Researcher: An arginine stands among alanines on an exposed helix of our target, the putative ribose 1,5-bisphosphate phosphokinase PhnN from Vitreoscilla.

The target sequence is: MGKGRLIYLMGASGSGKDTLIAQLKNHLSEAVYVPRRYITRPVNETQLEQHVYMPLEAFTAAKHEGLFAFHWQANGYQYAICQEIHTALDAGKMVLINGSREHFQALDDAWKNVCVPVYLAVSAEVQTARLLGRGRENLAQIEARVARSVAMLQHLPDECVVLDANQSVPAVYQQFMEHMQQLALLETAA

The starting minibinder is: RVEEIIELLQNQGFTKEEAILIIQILYPRAARYFREAGDDDFSDEEIYDDIYSLLKTFPDEDFD

Backbone model:
């Protein structure tokens, strides 16, 4: 088994999760792998790089044949990541899973034990300001997102790496890299 | 009615404790909106119905 890491990224809307992923891909392209998601919902043109549409029948057959390393459901659709992540992990790469606490909690114990859960924490004030500036949601919707973020932050797993997403983009990236280096040293010593 | 909101949030992946906290955060804000609409004659039931409708129609997690 290689020294690869499975990193499970979580964060509310307005936390900068996608920005961190983009930075990691740009700066560490040889060391980072972001697997495609297989989904039963039709995808638009901008999603084709990271998402593969599967009709439900094909998805079910692939699941039965053991092709998925992970599969879960949300919002009436099914999602999966294929076994290809094992090759990336064996090559020592950082495999980035972009998902939710709900999906993380549903992972098999074997996977949960090897995942590094990472949460991008943002204050209610900063999150509100970012969502207002984006202009896609009314105030009640923003308040619902913020209430969910406040509640989720209080009950993160003890092993969860918490990043201060109120910081600038480079500072969040640096904080992430510092945590990953510490985990690699701890894992080596164990 | 509160129980129905808790069940909704639990189906969205929150613990009961988290669901209660979300309701506690949203309740005074929803009550404020009723008062600002010019009527202090609203019930807890109307507030919880508003919260339930909001949370039911807006469950999605972003790929932000």
């Amino acid at each position: 088994m290689g020294k690869g890491r499975l990193i499970y990224l979580m964060g509310a809307s307005g936390s900068g999760k996608d920005t961190l992923i983009a930075q990691l891909k740009n700066h560490l392209s040889e060391a980072v792998y972001v697997p495609r998601r297989y989904i039963t919902r039709p995808v638009n043109e901008t999603q084709l790089e990271q998402h593969v549409y599967m009709p439900l029948e094909a998805f079910t057959a692939a699941k039965h044949e053991g092709l998925f390393a992970f599969h879960w459901q949300a919002n009436g659709y099914q999602y999966a990541i294929c076994q290809e992540i094992h090759t990336a992990l064996d090559a020592g790469k950082m495999v980035l899973i972009n998902g939710s606490r709900e999906h993380f909690q549903a992972l098999d114990d074997a996977w949960k034990n090897v995942c590094v859960p990472v949460y991008l924490a943002v204050s209610a004030e900063v999150q509100t300001a970012r969502l207002l500036g984006r202009g896609r949601e009314n105030l009640a919707q923003i308040e619902a997102r913020v209430a969910r973020s406040v509640a989720m932050l209080q009950h993160l797993p003890d092993e969860c790496v918490v990043l201060d997403a109120n910081q600038s983009v480079p500072a969040v990236y640096q904080q992430f890299m510092e945590h990953m280096q510490q985990l690699a040293l701890l894992e080596t010593a164990a | 009615r509160v129980e129905e909101i808790i069940e909704l949030l639990q189906n969205q992946g929150f613990t009961k404790e988290e669901a209660i906290l979300i309701i506690q955060i949203l309740y005074p804000r929803a009550a404020r909106y009723f008062r600002e609409a010019g009527d202090d004659d609203f019930s807890d039931e109307e507030i919880y119905d508003d919260i339930y409708s909001l949370l039911k129609t807006f469950p999605d997690e972003d790929f932000d």

How do they meet?

Modeller: All structures and outcomes here come from computational prediction, with nothing measured in a lab. That arginine is the target's Arg148. The binder's second and third helices lie against its helix, from Ala140 to His155, and the binder's Glu18 forms a salt bridge with target Arg101.

Researcher: With methionine in place of the binder's Asn11, does it become less sticky toward the target?

Modeller: No, it is predicted to be about equally sticky. Asn11, in the first helix, only grazes target Glu102, and methionine finds no lasting partner. Binder Glu18 loses its hydrogen bond to target His155 at little apparent cost. The starting design remains the running best.

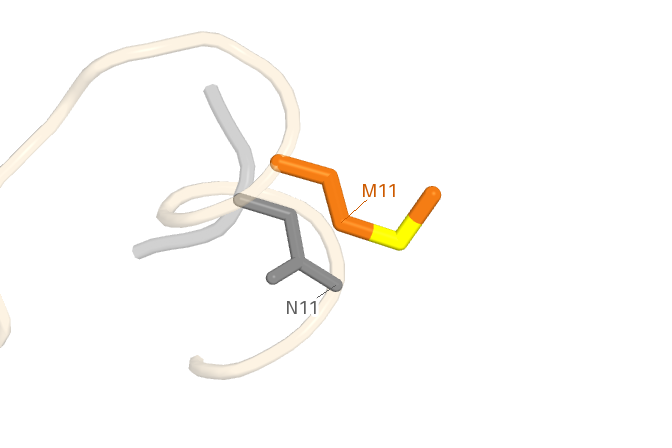
Methionine in place of Asn11, with the old side chain gray and the new one orange; target residues, blue in other close-ups, are too distant to appear. Dashes in these pictures mark polar contacts in a single prediction; a bond that most other predictions lack is treated as absent in the text.

Researcher: Predict the consequence of tyrosine in place of Glu18 for target engagement.

Modeller: Much weaker predicted engagement, with no reliable docking. From the second helix, Glu18 reaches target Arg101, Ala151 and His155. A bulky, neutral ring probably cannot replace its charge pairing with the arginine. The edit is dropped.

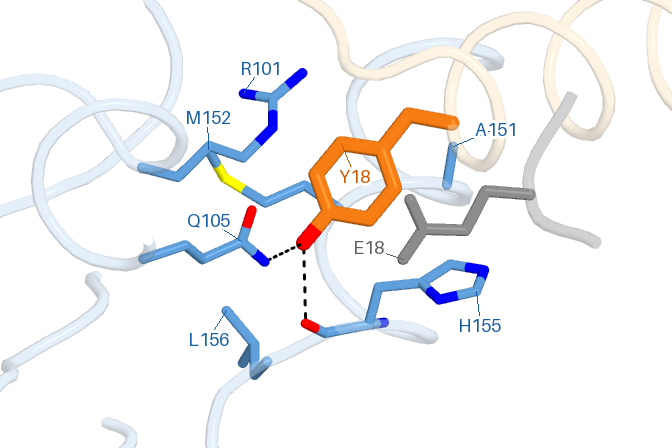
Tyrosine in place of Glu18, near target Arg101, Ala151 and His155.

Researcher: Do glutamine in place of Glu18 and leucine in place of Ile22 compromise binding?

Modeller: Yes, severely in the prediction, which settles on no clear arrangement. Glutamine removes the charge facing target Arg101, while leucine reshapes a side chain resting on target Ala147, Arg148 and Ala151. Either could be responsible, and neither stays.

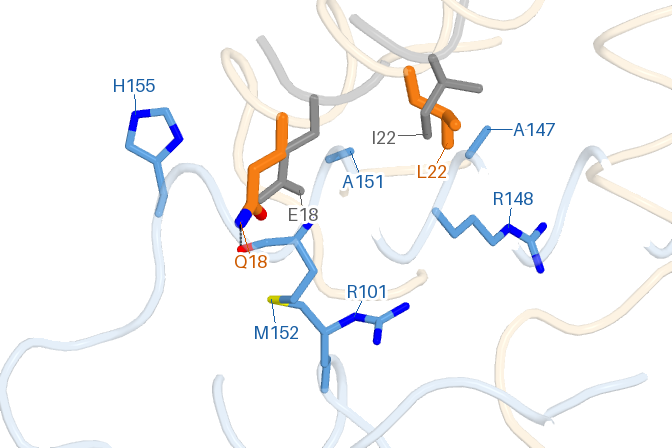
Glutamine in place of Glu18 and leucine in place of Ile22, near target Arg101, Ala147 and Ala151.

Researcher: Is the binder less sticky with glutamate in place of Leu21, valine in place of Pro59 and aspartate in place of Glu61?

Modeller: Yes, far less by prediction, and its placement becomes uncertain. Leu21, in the second helix, covers target Ala151 and Gln154, where a charge may be unwelcome. The other two, in the tail loop, make little contact beforehand, but their effects cannot be separated. All are discarded.

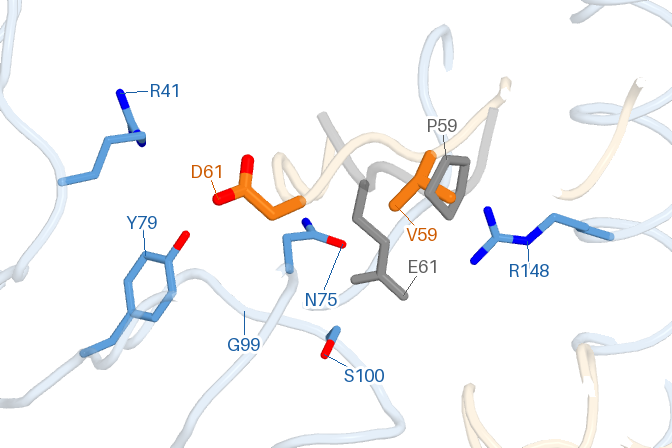
Aspartate in place of Glu61 and valine in place of Pro59, overlaid on the earlier pose near target Arg41, Asn75 and Tyr79.

Researcher: What do asparagine in place of Glu17 and tryptophan in place of Phe58 do to engagement?

Modeller: It is expected to be much weaker, with no dependable complex. Glu17 has no steady partner, whereas Phe58, in the third helix, lies against target Gln141, Ala144 and Arg145. Tryptophan may be too large there, though it isn't tested alone. The running best stands.

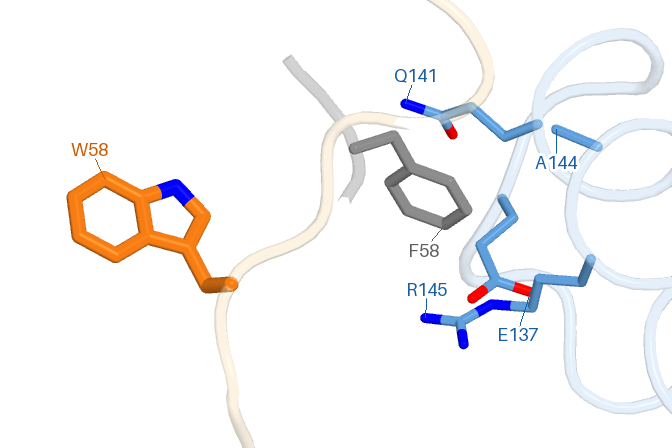
Tryptophan in place of Phe58, overlaid on the earlier pose near target Gln141, Ala144 and Arg145.

Researcher: Tell me if leucine in place of Glu17 with tyrosine in place of Glu18 compromises binding.

Modeller: Yes, predicted binding suffers badly, again without a trustworthy fit. Tyrosine does that alone, so this round shows only that leucine doesn't rescue it. Both are dropped.

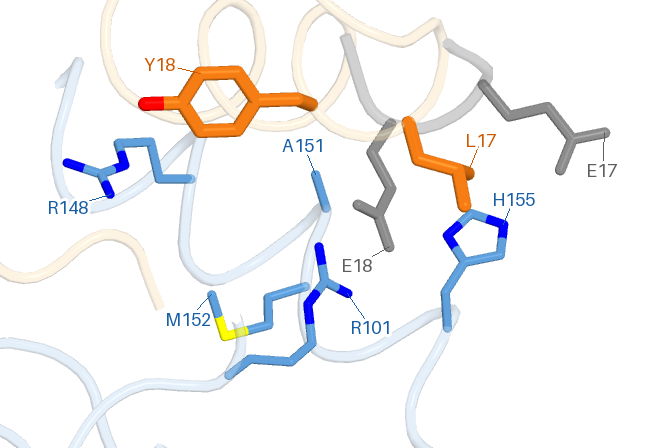
Tyrosine in place of Glu18 and leucine in place of Glu17, overlaid on the earlier pose near target Arg101 and His155.

Researcher: Is it less sticky with tyrosine in place of Phe14, phenylalanine in place of Leu21 and phenylalanine in place of Leu54?

Modeller: Yes, the modelled binder is far less sticky and has no settled position. Phe14 meets target Arg148 and Met152, Leu21 covers target Ala151, and Leu54 lies over target Ala140 and Ala144. Every edit adds bulk, which may hold the helices apart. None is kept.

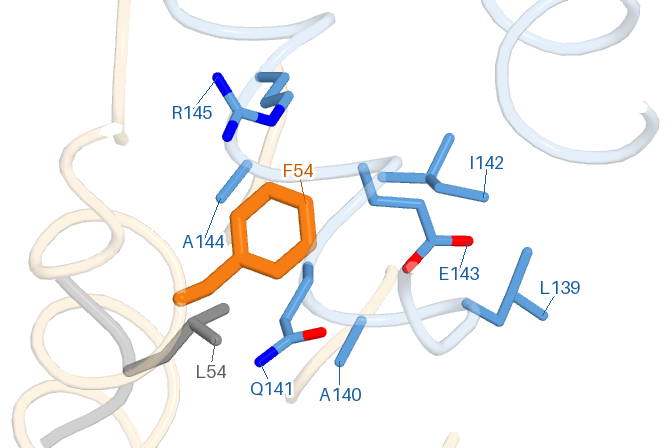
Phenylalanine in place of Leu54, overlaid on the earlier pose near target Ala140, Gln141 and Ala144.

Researcher: Predict the consequence of tyrosine in place of Thr15.

Modeller: Stronger predicted engagement. Thr15, in the loop before the second helix, hardly reaches target Arg101. Tyrosine rests against both that arginine and target His155, and hydrogen-bonds to target Gln105. Its length and flat ring probably suit these side chains. This becomes the running best.

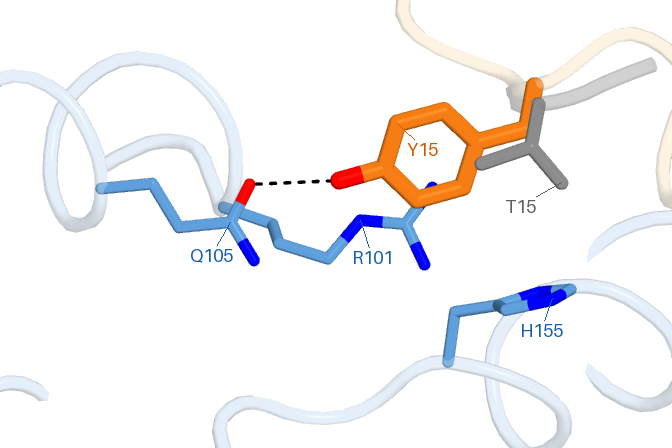
Tyrosine in place of Thr15, with target Arg101, Gln105 and His155.

Researcher: Does threonine in place of Ile22 compromise binding?

Modeller: Yes, predicted binding falls sharply, leaving no credible docking. Threonine keeps isoleucine's branching but is smaller and polar, so it likely covers target Ala147 and Ala151 poorly and buries a hydroxyl. Isoleucine stays.

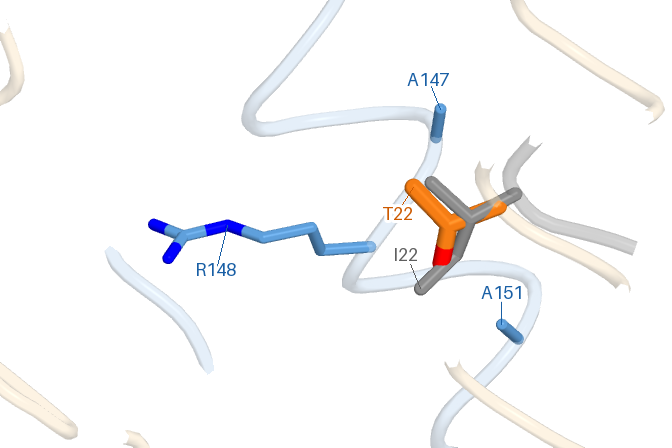
Threonine in place of Ile22, with target Ala147, Arg148 and Ala151.

Researcher: Do aspartate in place of Glu18 and methionine in place of Phe58 make it less sticky?

Modeller: Yes, it is predicted to be less sticky. Yet aspartate keeps glutamate's contacts, methionine adds target Ala144 and Arg148 to those phenylalanine has in the running best, and binder Arg32 gains a salt bridge with target Glu143. The contacts don't explain the decline. Both edits are dropped.

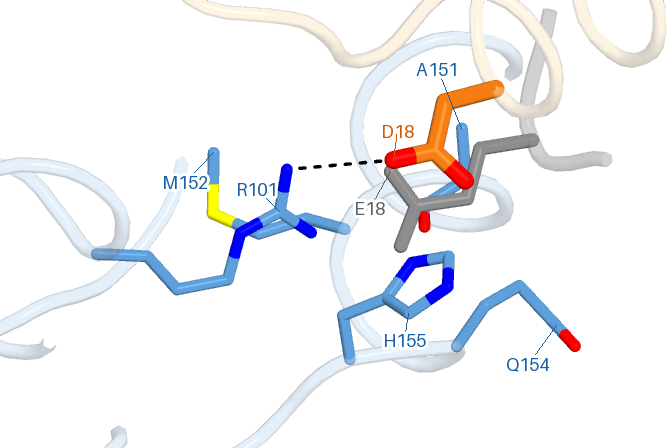
Aspartate in place of Glu18, with target Arg101, Ala151 and His155.

Researcher: How does engagement respond to leucine in place of Phe58, aspartate in place of Glu61 and asparagine in place of Asp64?

Modeller: It is expected to strengthen. Leucine adds contact with target Ala144 and Arg148. Asp61 pairs with target Arg145, where glutamate had no steady partner. The terminal residue, previously loose, settles against target Ala74 and Tyr79 and makes a backbone hydrogen bond to target Arg37. Binder Asp60 also pairs with target Arg41. The tail seems better anchored, though no single edit can take credit. All three enter the running best.

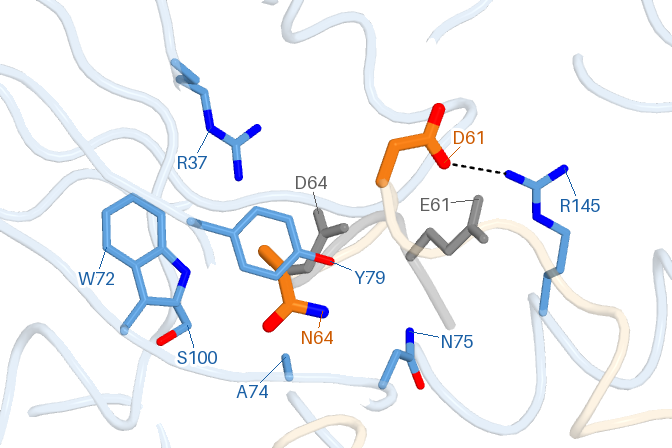
Asparagine in place of Asp64 and aspartate in place of Glu61, with target Arg37, Ala74, Tyr79 and Arg145.

Researcher: Do serine in place of Leu9, phenylalanine in place of Leu54 and tryptophan in place of Asp62 compromise binding?

Modeller: Yes, heavily in the prediction, with no convincing complex. Leu9 touches target Arg148, and Asp62 forms salt bridges with it and target Arg145, which tryptophan cannot do. Phenylalanine may also crowd target Ala140 and Ala144. The cause is unresolved, and none stays.

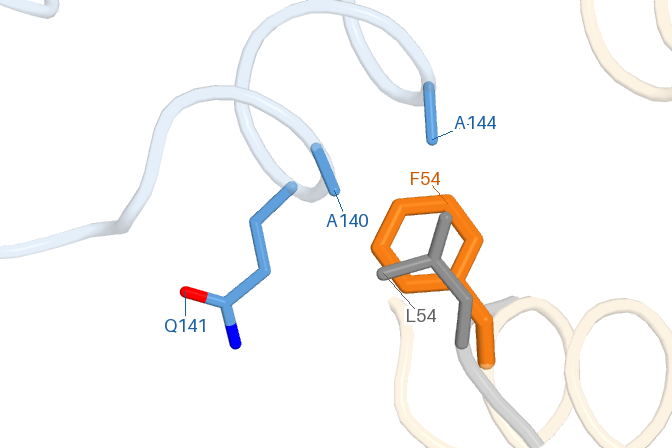
Phenylalanine in place of Leu54, overlaid on the earlier pose near target Ala140, Gln141 and Ala144.

Researcher: Is it less sticky with threonine in place of Tyr15 and methionine in place of Leu21?

Modeller: Yes, much less, as modelled. Methionine keeps leucine's contacts and adds target His155, but threonine only brushes target Arg101 and Gln105. Hydrogen bonds from binder Gly13 to target Arg101 and binder Glu18 to target His155 disappear too. Given tyrosine's earlier benefit, its removal probably contributes. The running best is unchanged.

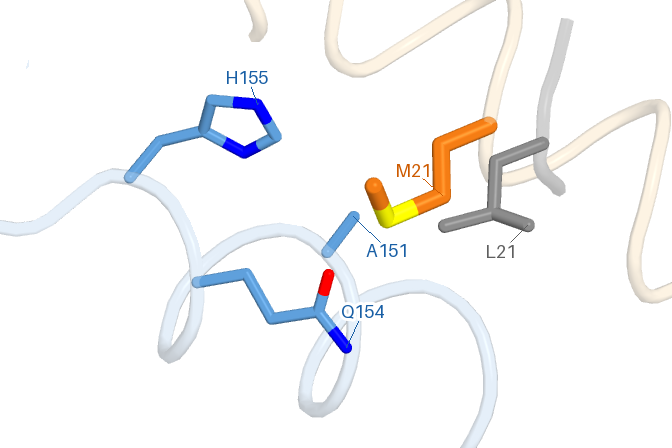
Methionine in place of Leu21, with target Ala151, Gln154 and His155.

Researcher: Predict the consequence of valine in place of Glu18 and aspartate in place of Leu58.

Modeller: Far weaker predicted engagement, and no well-defined fit. Valine cannot pair with target Arg101, and aspartate puts charge where leucine covers target Ala144. Either mismatch might suffice, and both are discarded.

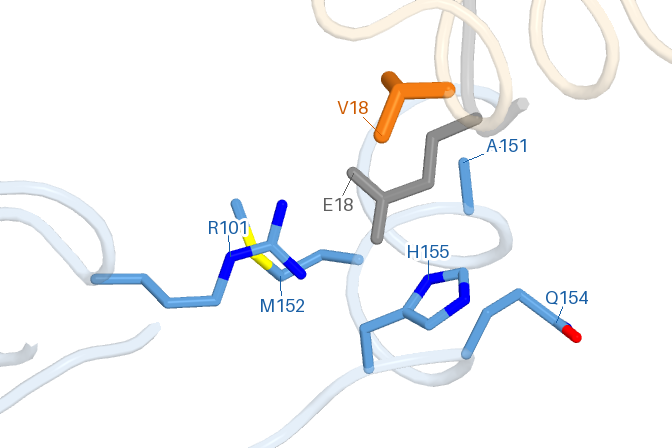
Valine in place of Glu18, overlaid on the earlier pose near target Arg101, Ala151 and His155.

Researcher: Tell me if aspartate in place of Glu17 with aspartate in place of Pro59 compromises binding.

Modeller: It doesn't; predicted binding strengthens. Unlike the longer glutamate, Asp17 hydrogen-bonds to target His155, as binder Glu18 loses that bond. Asp59 gives up proline's contact with target Arg145 and only skims target Asn75. Binder Gln12 and Asp60 gain backbone hydrogen bonds to that asparagine, though Asp60 leaves target Arg41. Removing proline may let the tail resettle, but the edits aren't separated. Both join the running best.

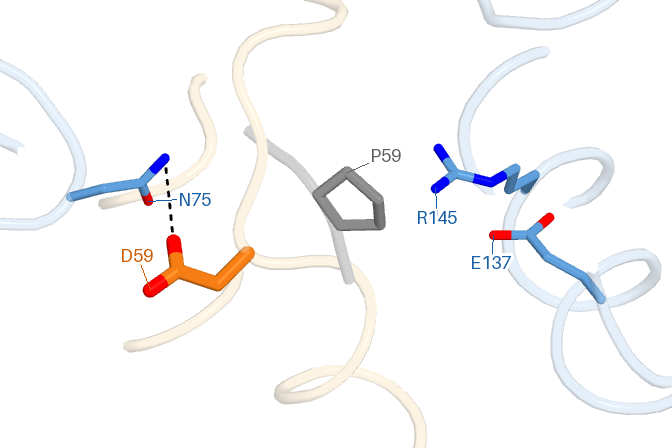
Aspartate in place of Pro59, with target Asn75, Glu137 and Arg145.

Researcher: Is it less sticky with glutamate in place of Phe14, aspartate in place of Glu18 and tryptophan in place of Leu21?

Modeller: Yes, far less by prediction, with the docking in doubt. All three positions touch target Ala151. Adding charge, shortening the reach to target Arg101 and adding bulk could each disturb that patch. None is carried forward.

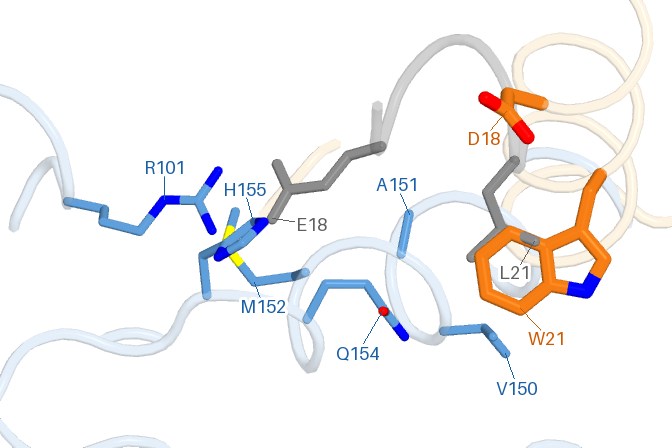
Aspartate in place of Glu18 and tryptophan in place of Leu21, overlaid on the earlier pose near target Arg101, Ala151 and Gln154.

Researcher: What does serine in place of Thr57 do to engagement?

Modeller: Probably no real change in predicted engagement. Either residue hydrogen-bonds from the third helix to target Gln141, so threonine's methyl seems unimportant. The running best keeps threonine.

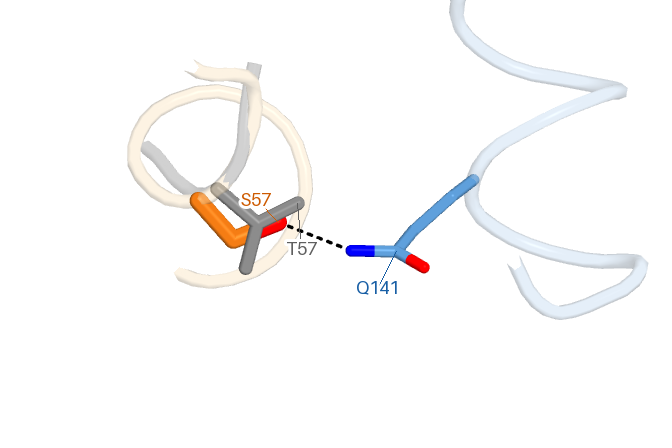
Serine in place of Thr57, with target Gln141.

Researcher: Which design is best overall?

Modeller: The one carrying Tyr15, Asp17, Leu58, Asp59, Asp61 and Asn64. It has a confidently modelled interface and is predicted to bind far better than the start.

Its sequence is: RVEEIIELLQNQGFYKDEAILIIQILYPRAARYFREAGDDDFSDEEIYDDIYSLLKTLDDDDFN

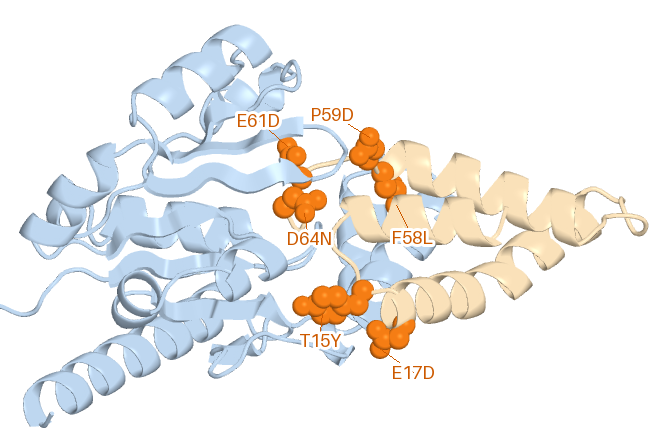
The final complex, with the target pale blue, the binder pale orange and side chains that differ from the start as orange spheres.

Researcher: So what does this target want from a binder?

Modeller: The predictions favor close hydrophobic packing on its alanine-rich helix, from binder Phe14, Leu21, Ile22, Ile25, Leu26, Leu54 and Leu58. At one end, they favor Glu18 and Tyr15 against target Arg101, with Asp17 beside target His155. They also favor an acidic tail: in the final design, binder Asp60 and Asp62 pair with target Arg145 and Arg148, and binder Asp61 with target Arg41.

They disfavor tyrosine at binder position 18 and threonine at 22, each costly alone. Less certainly, since those edits come in groups, they argue against other replacements for Glu18, removing Asp62's charge, and putting charge or extra bulk at 14, 21 or 58, or a ring at 54.